The target is a metal-sensitive transcriptional repressor from Clostridia.

Target sequence: MAASEKEDILMRLRTIRGHISGIEKMIEEEKECADILVQVSAVTSSMNKVKNMLNRHFVDHCLDKVITEEKDLKSEVSKILDNILKFNE

Starting antibody Fv, with heavy (HC) and light (LC) chains each numbered sequentially: VH: EVQLVQSGAEVKKPGASVKVSCKASGYTFTDYGMHWVRQAPGQGLEWIGGIDPEKGKTYYRRKFQGRVTMTADTSTSTVYMELSSLRSEDTAVYYCARLLFDADTGLGILNYWGQGTLVTVSS VL: DVQVTQSPSSLSASVGDRVTITCRSSQSVQPFNPDNSLSWYLHKPGKAPQLLIYDISNRRSGVPDRFSGSGSGTDFTLTISSLQPEDFATYYCLQAKGYTLTFGQGTKVEIK

Co-folded model of the target and the binder:
Amino acid sequence: MAASEKEDILMRLRTIRGHISGIEKMIEEEKECADILVQVSAVTSSMNKVKNMLNRHFVDHCLDKVITEEKDLKSEVSKILDNILKFNE
Amino acid sequence: EVQLVQSGAEVKKPGASVKVSCKASGYTFTDYGMHWVRQAPGQGLEWIGGIDPEKGKTYYRRKFQGRVTMTADTSTSTVYMELSSLRSEDTAVYYCARLLFDADTGLGILNYWGQGTLVTVSS
Amino acid sequence: DVQVTQSPSSLSASVGDRVTITCRSSQSVQPFNPDNSLSWYLHKPGKAPQLLIYDISNRRSGVPDRFSGSGSGTDFTLTISSLQPEDFATYYCLQAKGYTLTFGQGTKVEIK
Repeated sequence: MAASEKEDILMRLRTIRGHISGIEKMIEEEKECADILVQVSAVTSSMNKVKNMLNRHFVDHCLDKVITEEKDLKSEVSKILDNILKFNE
Repeated sequence: EVQLVQSGAEVKKPGASVKVSCKASGYTFTDYGMHWVRQAPGQGLEWIGGIDPEKGKTYYRRKFQGRVTMTADTSTSTVYMELSSLRSEDTAVYYCARLLFDADTGLGILNYWGQGTLVTVSS
Repeated sequence: DVQVTQSPSSLSASVGDRVTITCRSSQSVQPFNPDNSLSWYLHKPGKAPQLLIYDISNRRSGVPDRFSGSGSGTDFTLTISSLQPEDFATYYCLQAKGYTLTFGQGTKVEIK
């Protein structure tokens, strides 16, 4: 994983952690459920972005092995598919 | 090795238009927003607007609405900003900057910047 | 419609001084509404701006620990604990709320 990509993922995760802490406080202060759900949805979307970034890195890694290490295409495509099915949603 | 490389300096007359490009490399272009910020001589940084290259959605500061157009070309990983009806007050260095989070999540962090493009508007 | 005001507009300080720059937003960043963020940037003449602090208090990798950010509500602070010669620059806060980015007007720090 490139250093800049790692930094970007870490910055997103740190921001998500702060967002979750904010939701916790909204619940403690008995804010409206609809307002809380908007924030929960935003966190879910942010986490899905991180998941997609990690999945793309994994796919790129598998494809590099086919191109640079002459690994079998069917084998690497199978690994990609297994990863997608394992982390379905 | 994220790089944002902008087009070269421009000299324009009042009433003309300018189109500045920003070519991105070293990351997945469609994962990040691209925003434009300018600095006129003796002035501070001023946000102009941004584009989400995945969805093609644009967001312009109200001051520039109607004069600015931002587009993205995903095949070349390049964003363009066009500013029309130029005035002497538009003389500035124009920067593209990569947004870490898209504007839909409410967090805007400009973590990588282009080198800047000087646009001079003079008679 | 967010307005962001920095103070002071400029300052002059000696190497080793503690410098404090404040950023005030016209709209409160509510403690439990994370769709609102504040970051700090450094800008030197002839160079692109550089991110220093994000999400109020997180130092970007490679930024010296003499830089710190704090604040809540409408009031935010960038502190340089011991000013160095390379710290002369103009500093900007940026508030992102919804789809709108708003810069403060900047604080020029001059070393004497």

All structures and effects of sequence changes are computed predictions, not measurements.

## Mutant 1

Q: LC Arg60 forms a salt bridge with target Glu7. What does alanine in its place do?

A: It is predicted to be damaging. No reliable pose emerges, but losing the charge pair is a likely cause.

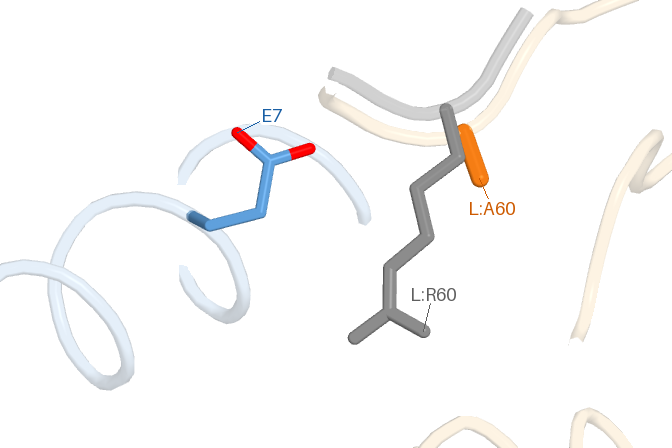
Alanine in place of LC Arg60 near target Glu7, with the old side chain gray, the new orange and the target blue. Each close-up shows one of several predicted models, with close polar atoms joined by dashes; the text follows the consensus of the predictions, so the two can differ.

## Mutant 2

Q: HC Leu100 rests against target Asp8 and Met11, with a backbone hydrogen bond to Arg12. How does tyrosine fare here?

A: It scores below the start. The model cannot place the binder confidently; perhaps the bulky, hydroxyl-tipped ring fits poorly.

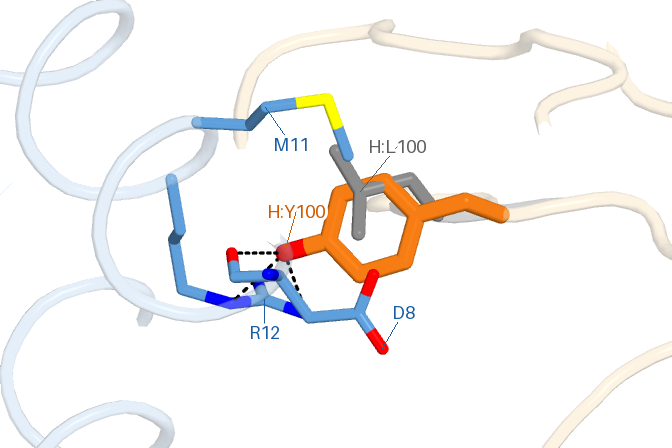
Tyrosine in place of HC Leu100, with target Asp8, Met11 and Arg12.

## Mutant 3

Q: Phenylalanine goes in place of that same HC Leu100, tyrosine in place of LC Phe32 (against target Gly22 and Met26), and asparagine in place of LC Asp35 (grazing target Gln39). What follows?

A: The predicted effect is positive, and this becomes the running best. HC Phe100 contacts target Asp8, Met11 and Arg12, LC Tyr32 keeps the old partners, and LC Asn35 has no stable one. HC Asp102 gains bonds to target Arg12 and Ser46, while HC Tyr32 and Phe101 lose some packing. No single substitution can be credited.

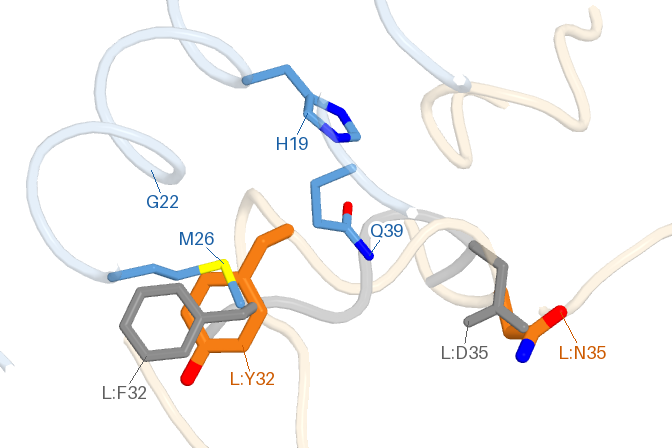
Tyrosine and asparagine in place of LC Phe32 and Asp35, old binder overlaid on the new pose, with target His19, Gly22, Met26 and Gln39.

## Mutant 4

Q: HC Asp102 forms salt bridges with target Arg12 and Lys49 and a hydrogen bond with Ser46. What about isoleucine in its place?

A: It is expected to reduce affinity. Isoleucine touches only target Thr15, probably a poor exchange for those polar bonds.

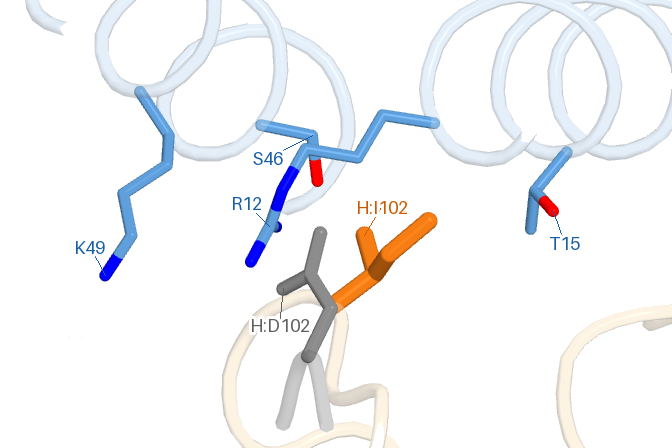
Isoleucine in place of HC Asp102, with target Arg12, Thr15, Ser46 and Lys49.

## Mutant 5

Q: And serine in place of HC Asp102, facing the same partners?

A: This mutant scores below the running best. Serine just brushes target Arg12, and HC Asp104 loses its bridge to target Lys49. Polarity without charge seems insufficient.

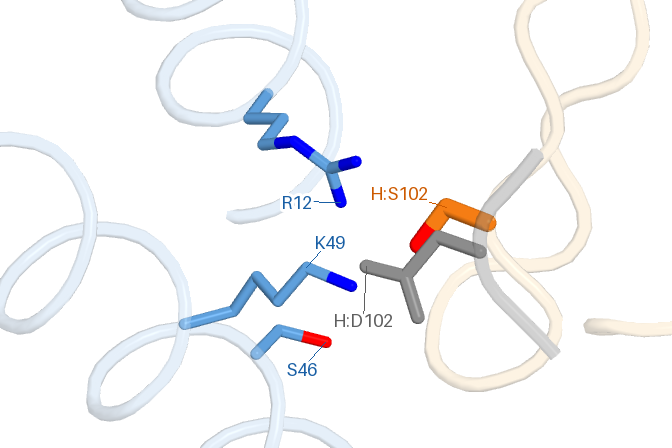
Serine in place of HC Asp102, with target Arg12, Ser46 and Lys49.

## Mutant 6

Q: Aspartate goes in place of HC Ala103 (grazing target Lys49), threonine in place of HC Ile109 (against target Met11), and serine in place of LC Thr100 (no lasting contact). What is the net effect?

A: The set is predicted to be tolerated, without gain, and is not kept. HC Asp103 pairs with target Lys49, HC Thr109 hardly reaches target Met11, and LC Ser100 stays uninvolved. A gain and a loss may cancel.

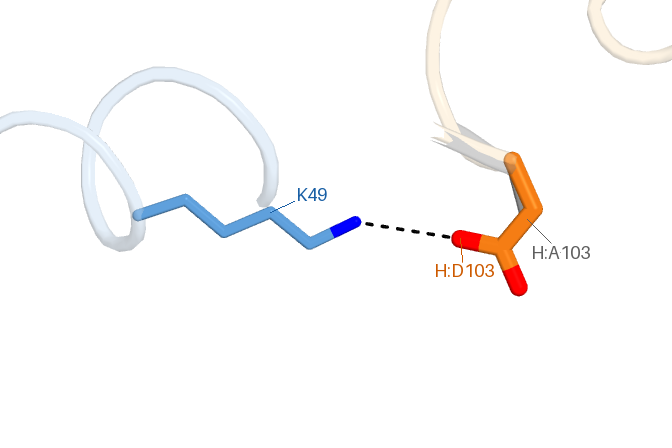
Aspartate in place of HC Ala103, with target Lys49.

## Mutant 7

Q: LC Tyr54, in the framework, lies against target Met11. How does tryptophan do in its place?

A: The mutant is less likely to bind, by the model. Tryptophan touches both target Met11 and Arg14, so the contacts leave this unexplained.

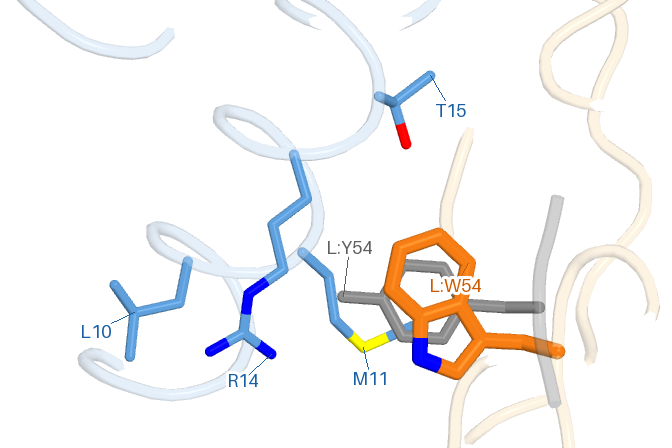
Tryptophan in place of LC Tyr54, with target Leu10, Met11, Arg14 and Thr15.

## Mutant 8

Q: What comes of glutamate in place of HC Asp102, the partner of target Arg12, Ser46 and Lys49?

A: The predicted effect is negative. Glutamate holds target Arg12 and Ser46 but not Lys49, and HC Asp104 loses its bonds to target Ser45 and Lys49. The extra methylene probably disturbs the loop.

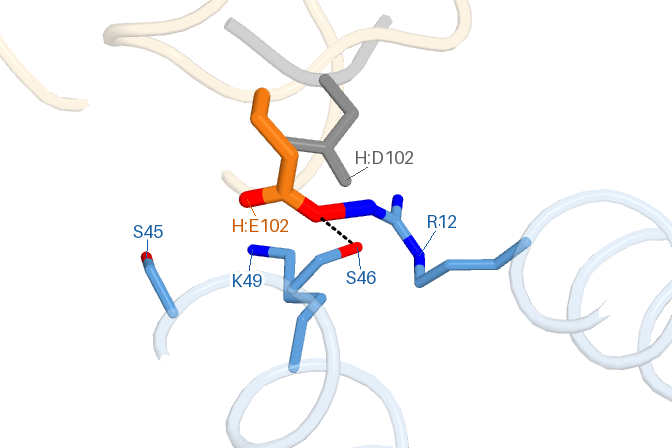
Glutamate in place of HC Asp102, with target Arg12, Ser45, Ser46 and Lys49.

## Mutant 9

Q: HC Asn111 hydrogen-bonds to target Asp8. What happens with tyrosine in its place?

A: It scores far below the running best. No dependable pose is found; the ring may be too large for this polar site.

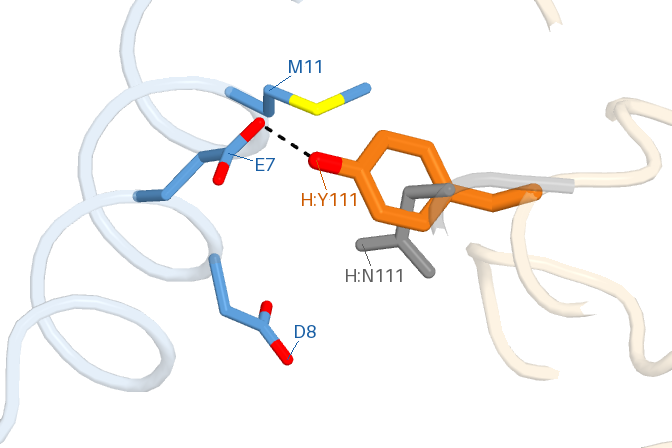
Tyrosine in place of HC Asn111, with target Glu7, Asp8 and Met11.

## Mutant 10

Q: HC Leu107 skims target Thr15. What does glutamine do there?

A: Predicted binding is about unchanged, and leucine stays. Glutamine settles against target Thr15 and LC Asp55 bonds to that threonine, perhaps offsetting the packing HC Asp102 loses with target Arg12.

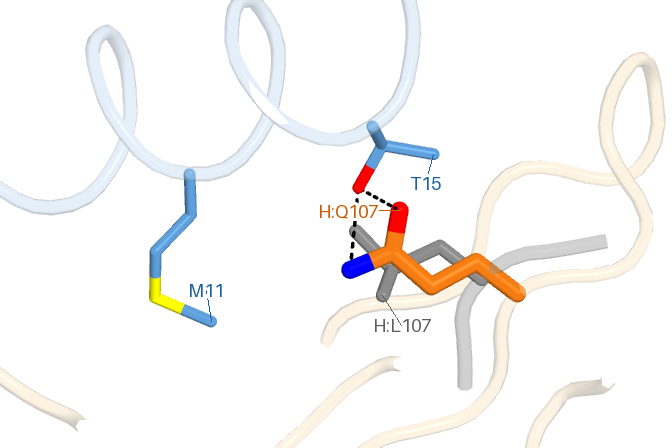
Glutamine in place of HC Leu107, with target Met11 and Thr15.

## Mutant 11

Q: HC Asp104 touches target Ala42, hydrogen-bonds to Ser45 and pairs with Lys49. How does leucine fare in its place?

A: It is predicted to be damaging. Leucine only grazes target Ala42 and Ser45, and HC Asp102 and Thr105 lose packing, suggesting that the carboxylate anchors the loop.

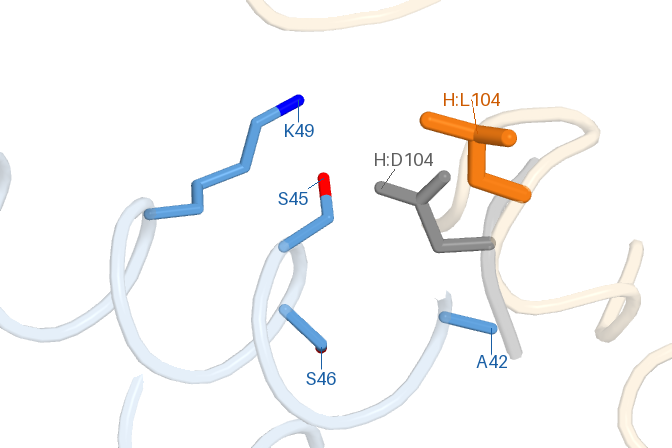
Leucine in place of HC Asp104, with target Ala42, Ser45, Ser46 and Lys49.

## Mutant 12

Q: LC Asp55 scarcely reaches target Thr15. What about serine in its place?

A: It is expected to enhance affinity and joins the running best. Serine sits against target Thr15 and hydrogen-bonds to it. A small neutral hydroxyl is probably easier to bury there than a carboxylate.

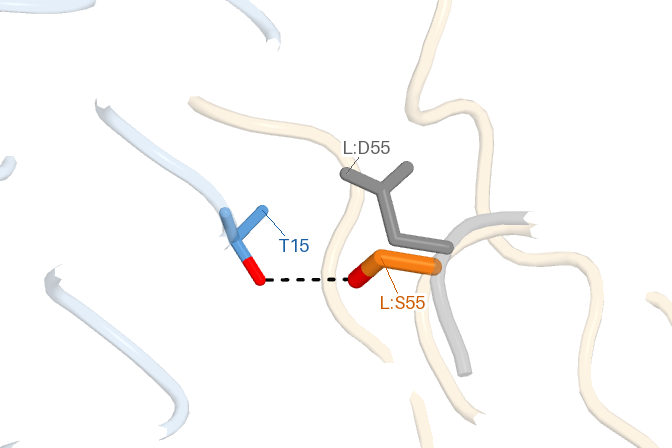
Serine in place of LC Asp55, with target Thr15.

## Mutant 13

Q: HC Asp102 still engages target Arg12, Ser46 and Lys49. What does tryptophan in its place do?

A: By the model, binding becomes less likely. The ring covers target Thr15, Ile16, His19 and Ser46, but the salt bridges vanish, including that of HC Asp104. Added surface apparently cannot replace charge.

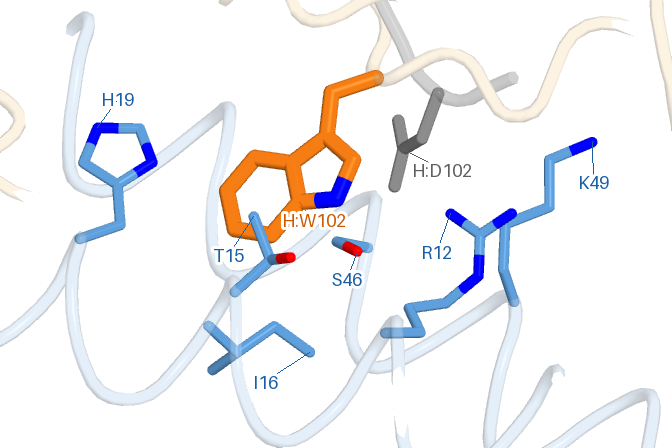
Tryptophan in place of HC Asp102, with target Arg12, Thr15, Ile16, His19, Ser46 and Lys49.

## Mutant 14

Q: How does isoleucine fare in place of HC Asp104, which meets target Ala42, Ser45 and Lys49?

A: The predicted effect is strongly negative. Isoleucine lies against target Ala42 and Ser45 but offers neither hydrogen bond nor salt bridge, which likely explains the drop.

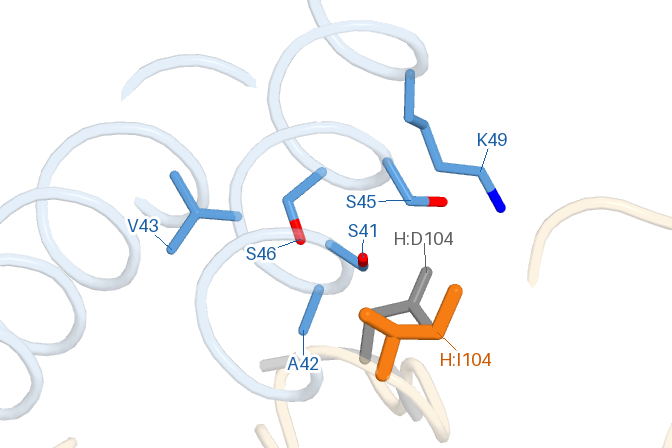
Isoleucine in place of HC Asp104, with target residues including Ala42, Ser45 and Lys49.

## Mutant 15

Q: Proline goes in place of HC Tyr32 (bonded to target Asp8), tyrosine in place of HC Asp102 (to target Arg12, Ser46 and Lys49), and threonine in place of LC Ser55 (to target Thr15). What results?

A: The mutant scores below the running best, and its pose shifts. HC Pro32 makes no consistent contact, and LC Thr55 merely brushes target Thr15. HC Tyr102 covers the patch that tryptophan did and bonds to target His19. Each substitution removes polar bonds, so any could contribute.

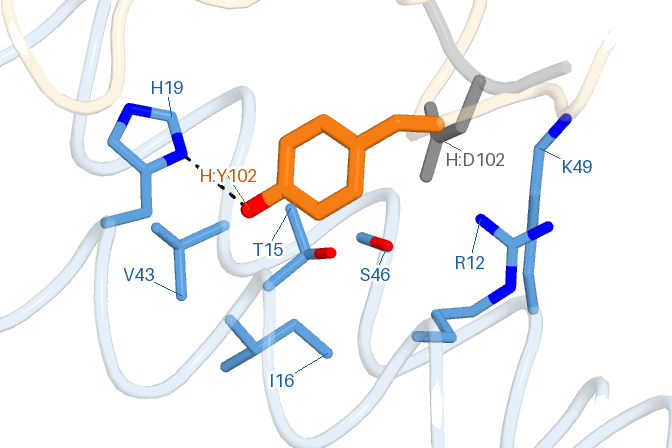
Tyrosine in place of HC Asp102, with target residues including Arg12, His19, Ser46 and Lys49.

## Mutant 16

Q: HC Leu107 lightly touches target Arg12 and Thr15. What about valine in its place?

A: It is expected to reduce affinity. Valine meets target Thr15, but HC Asp104 loses its salt bridge and LC Ser55 its hydrogen bond. Since glutamine is tolerated, valine's short, beta-branched shape may be the cause.

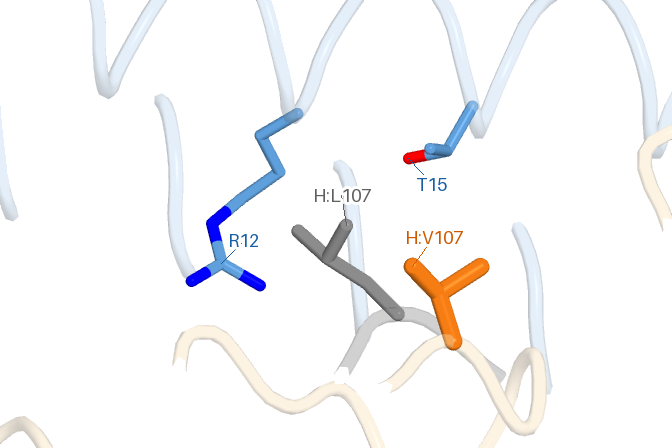
Valine in place of HC Leu107, with target Arg12 and Thr15.

## Mutant 17

Q: HC Phe100 contacts target Asp8, Met11 and Arg12. What does leucine, the starting residue, do in its place?

A: It is predicted to be advantageous and is kept. Leucine retains target Asp8 and Met11, and HC Thr105 regains target Thr15, so the smaller side chain may seat the loop better. Mutant 3's gain therefore probably comes from its LC substitutions.

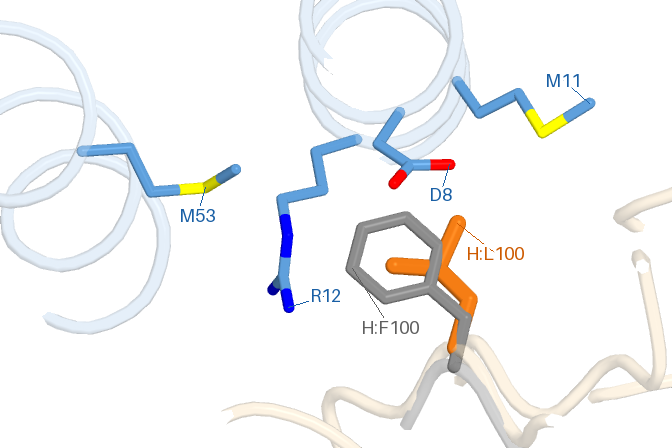
Leucine in place of HC Phe100, with target Asp8, Met11, Arg12 and Met53.

## What the predictions favor

Mutant 17 is the overall best, scoring far above the start with a moderately confident predicted interface. It differs from the start by LC Tyr32, Asn35 and Ser55.

Its sequence: VH: EVQLVQSGAEVKKPGASVKVSCKASGYTFTDYGMHWVRQAPGQGLEWIGGIDPEKGKTYYRRKFQGRVTMTADTSTSTVYMELSSLRSEDTAVYYCARLLFDADTGLGILNYWGQGTLVTVSS VL: DVQVTQSPSSLSASVGDRVTITCRSSQSVQPYNPNNSLSWYLHKPGKAPQLLIYSISNRRSGVPDRFSGSGSGTDFTLTISSLQPEDFATYYCLQAKGYTLTFGQGTKVEIK

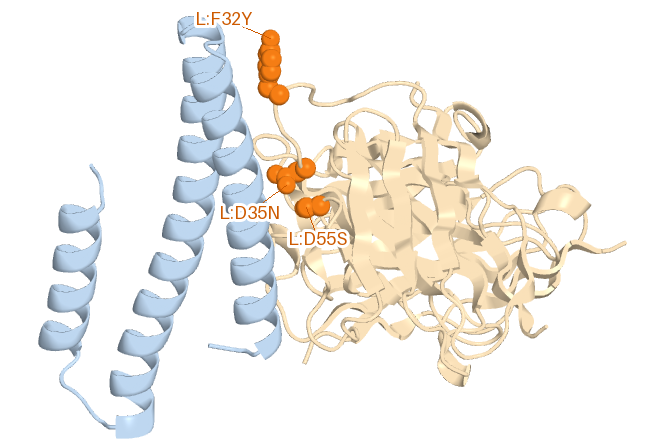
The final complex, target pale blue and binder pale orange, with side chains that differ from the start as orange spheres.

The predictions favor short acidic side chains, HC Asp102 and Asp104, facing target Arg12, Ser45, Ser46 and Lys49. Target Glu7 and Asp8 call for positive charges and hydrogen-bond donors, supplied by LC Arg60 and by HC Tyr32, Arg98 and Asn111. Target Met11 suits moderate bulk, as in HC Leu100 and LC Tyr54, while target Thr15 suits the small hydroxyl of LC Ser55. LC Tyr32 and Asn35 end up against target Met26 and Thr15 respectively, though their separate contributions are untested.

The predictions argue against removing the charges at HC 102, HC 104 or LC 60, lengthening the acid at HC 102, adding aromatic bulk at HC 100, HC 111 or LC 54, and placing valine at HC 107.